The target was a ribbon-helix-helix domain-containing protein from Alphaproteobacteria.

Target sequence: MGVAELIKRSVTLRGHRTSVALEAAFWAALDEWAVRRGVPVAQLILDADLKRGSQGLASTLRVELLAAARRGELSPHKP

Starting minibinder sequence: SPYMKEVKVKNLSSEEAVNRVVDAMVELLRERGREVSEKDIEKLKREVREKFKEIEEEGSERGELAIEDLGVALTLYKDKEGVRLFIVLLR

Co-folded model of the target and the binder:
């Protein structure tokens, strides 16, 4: 289990290029959340980028995913 | 989803791949009643082409591109067999 291992995705938002690094479990959760909300992953990342203020994008996404899980928006039975 | 198209290409190095993705973007935008000008199409081509270049140069296996002012996004999955590209409308 690669708990410390980060997987990078190349992301371009509003003309700005960046790389988002998340653990595999968080990428899987983000993909699931996108499906459940009926929106593209890019939309969720954009929303996080717009709301993060001075917080890092990866950190914001992890916090958002934790909140989504607590609200039952991520299935514990299957991704 | 009625607001998603999938494009499969063998690699990201050809203008044909760029054109296929942009054609799908234009089709989705027009299906939603959006006007898509020649300038918009040229912007889409530039954005997609540059993203493909970036993916190839970085060796990334996955990319996300949001073209916010035109309301369209691209999610890209690259593996050993080719590239799957999902074109979706932004909300």
């Amino acid at each position: 289990m690669g708990v410390a291992e980060l997987i990078k995705r190349s992301v371009t938002l509003r003309g700005h290029r960046t790389s988002v690094a998340l653990e595999a479990a968080f990428w899987a959760a983000l993909d699931e959340w996108a499906v459940r909300r009926g929106v593209p992953v890019a939309q969720l990342i954009l929303d996080a980028d717009l709301k993060r203020g001075s917080q890092g994008l990866a950190s914001t996404l992890r916090v958002e995913l934790l909140a989504a899980a607590r609200r039952g928006e991520l299935s514990p039975h299957k991704p | 989803s009625p607001y998603m198209k999938e494009v499969k290409v063998k690699n990201l190095s050809s203008e044909e791949a760029v054109n296929r993705v942009v054609d799908a973007m234009v089709e989705l935008l027009r299906e939603r009643g959006r006007e898509v000008s020649e300038k918009d199409i040229e912007k889409l081509k530039r954005e997609v082409r540059e993203k493909f270049k970036e993916i190839e140069e970085e060796g990334s296996e996955r990319g996300e591109l949001a073209i916010e002012d035109l309301g369209v996004a691209l999610t890209l999955y690259k593996d050993k067999e080719g590239v799957r590209l999902f074109i979706v409308l932004l909300r």

All structures were computer models, and all effects on binding were predicted from them, not measured.

The first design carried E54H+R62H, and what the pair did to predicted binding was strengthen it. The starting binder had no reliable placement on the target. Now H54, in the binder's second helix, rested against target R17, while H62, in its second strand, lay against target R9 and paired its backbone with that of target S10. Removing a positive charge beside R9 may have helped, although neither substitution was tested alone. This design became the reference, the best so far and the basis for the next.

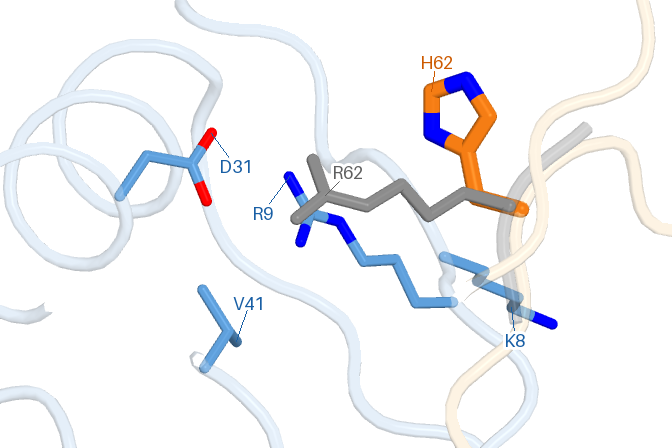
R62H near target K8, R9, D31 and V41, with the old side chain in gray, the new one in orange and target residues in blue. In every panel, a dashed line is a polar contact in that particular model; some don't hold up in repeat predictions, and the text doesn't count them.

E50D+S60F+R91K was predicted to leave the binder holding the target far more tightly. Loop residue S60 had only grazed target S10, whereas F60 spread across target K8, R9, S10 and S19, a surface whose aliphatic portions can accommodate a ring. In the second helix, D50 formed a salt bridge to target R17 that E50 had lacked. At the binder's C terminus, K91 gave up the arginine's salt bridge to target D47, but escaped the like charge of target R37 and met target V39. All three substitutions entered the reference, sharing the credit.

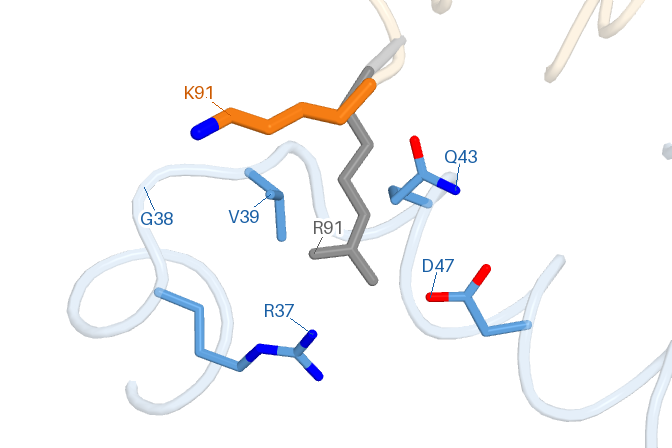
R91K beside target R37, V39, Q43 and D47.

With the reference as the baseline, E64H raised predicted affinity. In the second strand, histidine preserved the backbone pairing with target S10 and T12 and the contacts with target V41 and I45. It exchanged a salt bridge to target R9 for a hydrogen bond, and added packing against R9 and target A42. A polar ring probably suited this partly hydrophobic site better than a carboxylate. The substitution was kept.

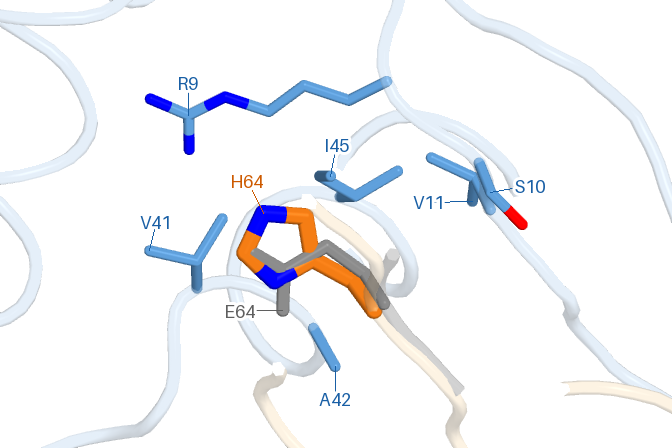
E64H among target R9, S10, V41, A42 and I45.

With E68D, the computed affinity stayed about where it was. The shorter loop side chain lost a hydrogen bond to the backbone of target R14 but still leaned on R14 and target L46. Elsewhere, binder D50 regained its bridge to target R17, which had lapsed in the reference. Either acid appeared acceptable here, and E68 was retained.

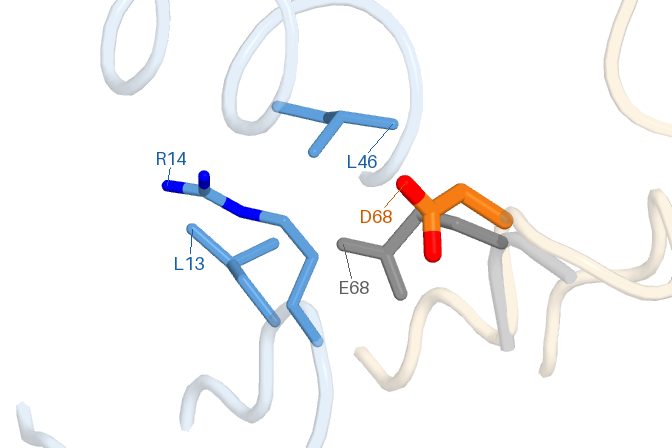
E68D next to target L13, R14 and L46.

The expected effect of F60E+E68D+L90V was much weaker binding. In the reference, these loop residues had touched the target around K8 to S10, at R14 and L46, and at Q43, respectively; the variant could not be placed reliably. Because E68D alone had been tolerated, suspicion fell on the loss of the F60 ring, the shortening of L90, or the combination. None was carried forward.

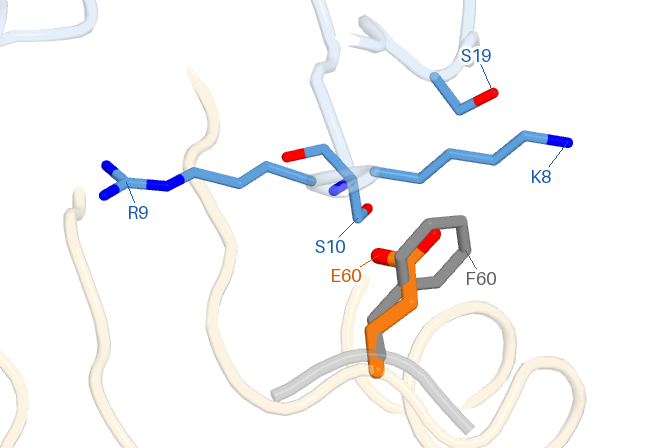
F60E laid onto the reference pose, with target K8, R9, S10 and S19.

Within the binder, T75D increased the predicted affinity for the target. Threonine in the third strand had merely brushed target P40. Aspartate settled against P40 and V41 and hydrogen-bonded to the backbone of target V41 and A42. These residues begin a helix, where exposed amide groups welcome a negative charge, so the gain plausibly came from capping that helix. Binder I55 and A66 also gained contact with target S10 and L46, respectively. This design became the reference.

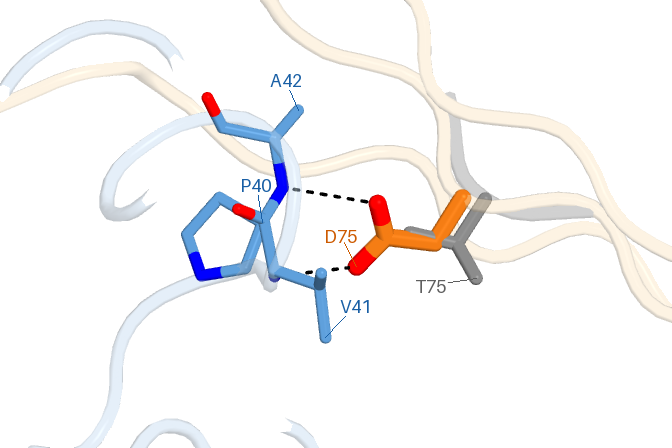
T75D beside target P40, V41 and A42.

What F60Y+L65K+A73L did to modelled binding was weaken it greatly, and no dependable bound arrangement remained. The design added a hydroxyl to the ring lying on the target strand, put a charge where L65 had met target T12, and enlarged the small residue facing target P40. Any of these could have disturbed a close fit, and their effects could not be separated. The reference stood.

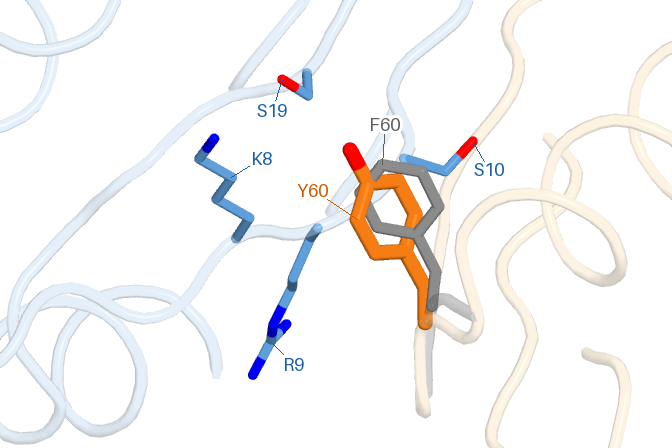
F60Y superimposed on the reference pose, near target K8, R9, S10 and S19.

G63L+Y77E was predicted to leave the binder gripping the target much less tightly. In the second strand, leucine reached target S10 and V11, where glycine had scarcely touched S10. In the third, glutamate lost the tyrosine's faint contacts with target R9, D31 and V41. The binder shifted, breaking the hydrogen bonds from its K51 and H54 to the target strand. Added bulk at position 63 may have displaced it, though an acid near target D31 could also have contributed. The pair was discarded.

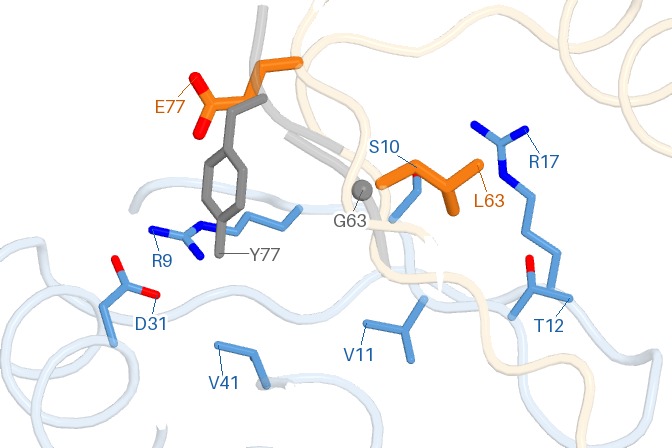
G63L+Y77E with target R9, S10, V11, D31 and V41.

Against the reference, H54Y+L90Y sharply lowered predicted affinity. Y54 still lay against target S10 and R17 but lacked the histidine's hydrogen bond to S10, while Y90 added target P40 to its neighbors Q43 and L46. Binder K51 gained contacts with the target strand, whereas binder I55, A66 and K91 lost interactions with target S10, L46 and Q43, respectively. The larger rings may have strained the fit, but the contacts did not clearly explain so large a decline. Neither was kept.

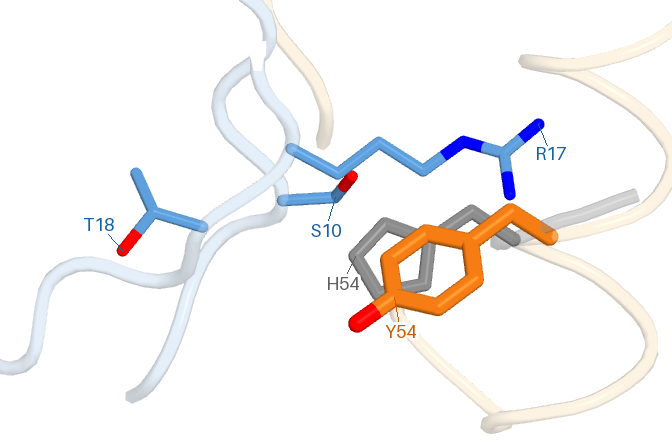
H54Y near target S10, R17 and T18.

With Y77H, the binder's predicted affinity remained about the same. Tyrosine had only skimmed target R9, D31 and V41, and histidine made no lasting contact at all. This suggested that position 77 contributed little to the interface. The reference was unchanged.

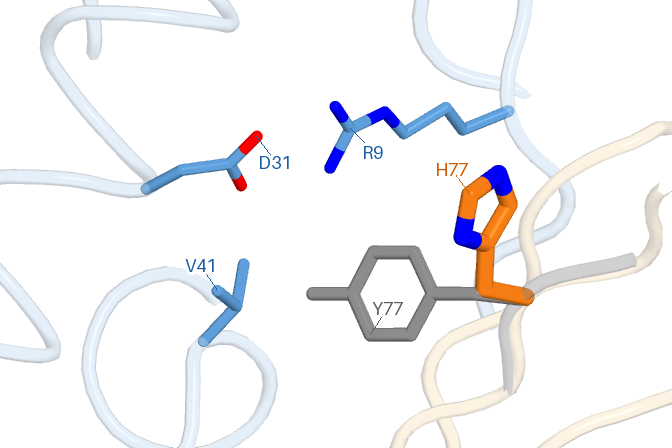
Y77H with target R9, D31 and V41.

The expected effect of Y77F was binding neither appreciably stronger nor weaker. Phenylalanine kept a glancing contact with target R9 and D31, though not with V41. The hydroxyl therefore seemed dispensable, but its removal offered no advantage, and Y77 stayed.

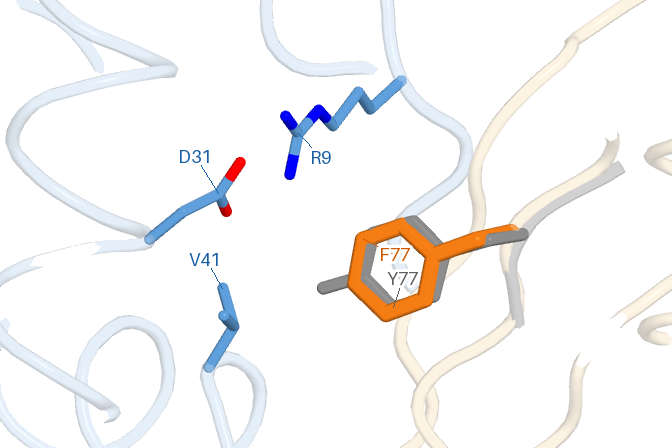
Y77F with target R9, D31 and V41.

The binder substitution F60K greatly decreased computed affinity. With the ring gone from target K8, R9, S10 and S19, the binder no longer adopted a well-defined position. This design isolated position 60 as a sensitive site. Lysine probably imposed a double cost, removing a broad nonpolar face and bringing positive charge beside target K8 and R9. The reference kept F60.

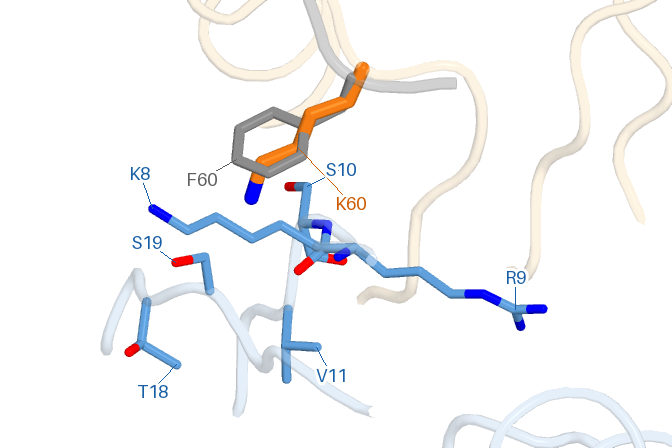
F60K laid onto the reference pose, among target K8, R9, S10 and S19.

What I55H did to predicted binding was leave it essentially as it was. In the second helix, histidine hydrogen-bonded to target S10, against which isoleucine had simply rested. Binder K51 also engaged S10 more fully, while binder H54 lost its hold on that residue. The helix appeared to have redistributed its interactions around the same serine without net gain, and the substitution was not adopted.

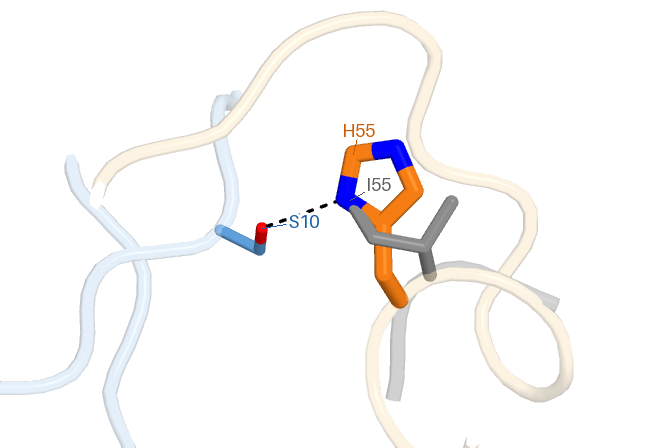
I55H beside target S10.

A66E was expected to leave the binder attached far less tightly. Alanine in the second strand had paired its backbone with target T12 and R14 and nestled against target L46. With glutamate, no convincing complex emerged. A long, charged side chain was probably hard to accommodate against that leucine without prying the paired strands apart. A66 was retained.

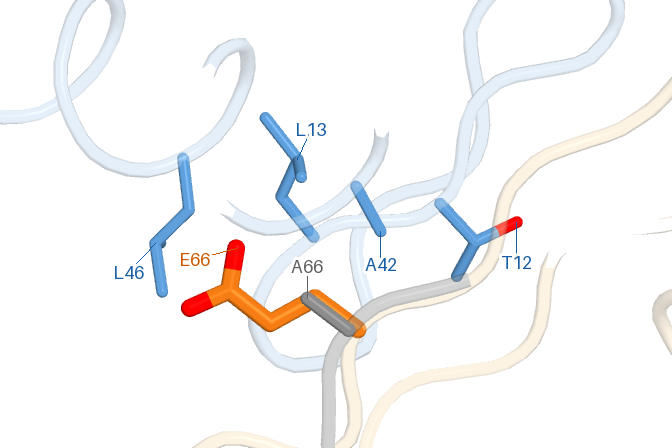
A66E superimposed on the reference pose, with target T12, L13, A42 and L46.

Relative to the reference, H62G kept predicted affinity near baseline. Glycine gave up the contact with target R9 but preserved the backbone hydrogen bond to target S10. Elsewhere, binder D50 and Y77 settled against target R17 and D31, respectively, and binder A66 lost touch with target L46. The backbone thus seemed to matter more than the ring, and any earlier benefit of R62H may have come from removing arginine. H62 stayed in the reference.

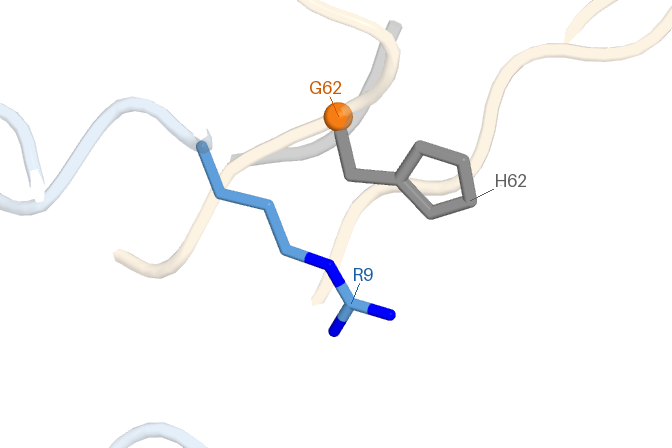
H62G next to target R9.

With K51R, the modelled affinity fell. Arginine in the second helix maintained the lysine's hydrogen bonds to target S10 and T12 and added packing against T12, but brought its positive charge close to target R17. Binder H54 lost contact with target S10, and A66 with target L46, although binder E68 gained a hydrogen bond to the backbone of target R14. Similar losses had been tolerated before, making repulsion a plausible cause. The substitution was dropped.

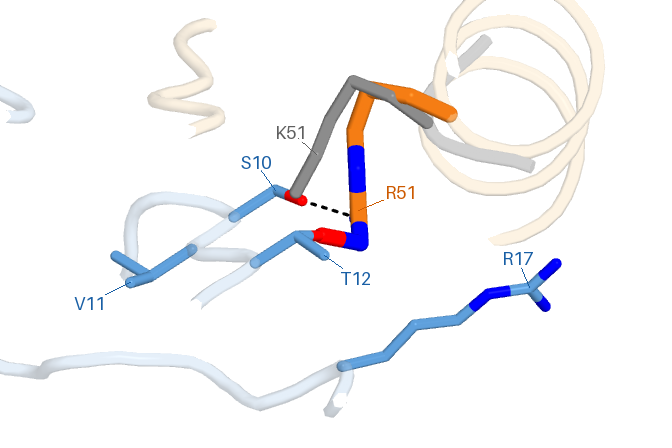
K51R among target S10, V11, T12 and R17.

The predicted effect of E68Y+D75V+V88M was far weaker binding, with no trustworthy placement of the binder. Tyrosine could not reproduce the salt bridge from E68 to target R14, nor valine the hydrogen bonds from D75 to the backbone of target V41 and A42. Methionine lengthened a fourth-strand residue already touching target P40. Loss of the apparent helix cap fitted the earlier gain from T75D, but the blame could not be assigned to one substitution. The reference remained as it was.

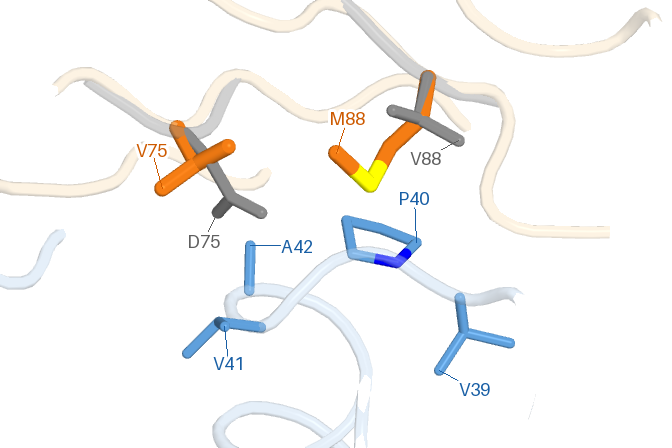
D75V+V88M laid onto the reference pose, near target V39, P40, V41 and A42.

The best design overall was the reference established by T75D. It carried E50D+E54H+S60F+R62H+E64H+T75D+R91K, had a confidently modelled interface, and was predicted to bind far better than the starting binder.

Final sequence: SPYMKEVKVKNLSSEEAVNRVVDAMVELLRERGREVSEKDIEKLKREVRDKFKHIEEEGFEHGHLAIEDLGVALDLYKDKEGVRLFIVLLK

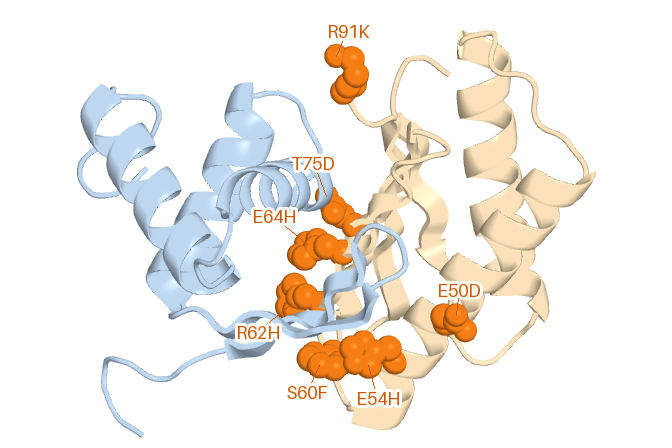
The whole final complex, with the target in pale blue, the binder in pale orange and side chains that differ from the start as orange spheres.

The predictions favored a binder that paired a strand, through positions 62, 64 and 66, with the backbone of target S10, T12 and R14. Along that strand, position 64 did better with histidine than glutamate between target R9 and the V41 to I45 surface, position 66 suited a small nonpolar residue facing target L46, and position 62 could do without a side chain. Single substitutions also supported phenylalanine at 60, lying across target K8 to S10 and S19, and aspartate at 75, meeting the backbone of target V41 and A42. Binder K51 and H54 supplied hydrogen bonds to the target strand, with lysine preferred over arginine at 51. Position 68 accepted either acid beside target R14, and positions 55 and 77 allowed some variation.

The predictions disfavored positive charge crowded against target K8, R9 or R17, and a long acidic side chain against target L46. Larger residues at binder positions 54, 63, 73, 88 and 90, tyrosine at 60 or 68, and lysine at 65 also warranted caution, although these appeared only in combinations that fared poorly and were never tested alone.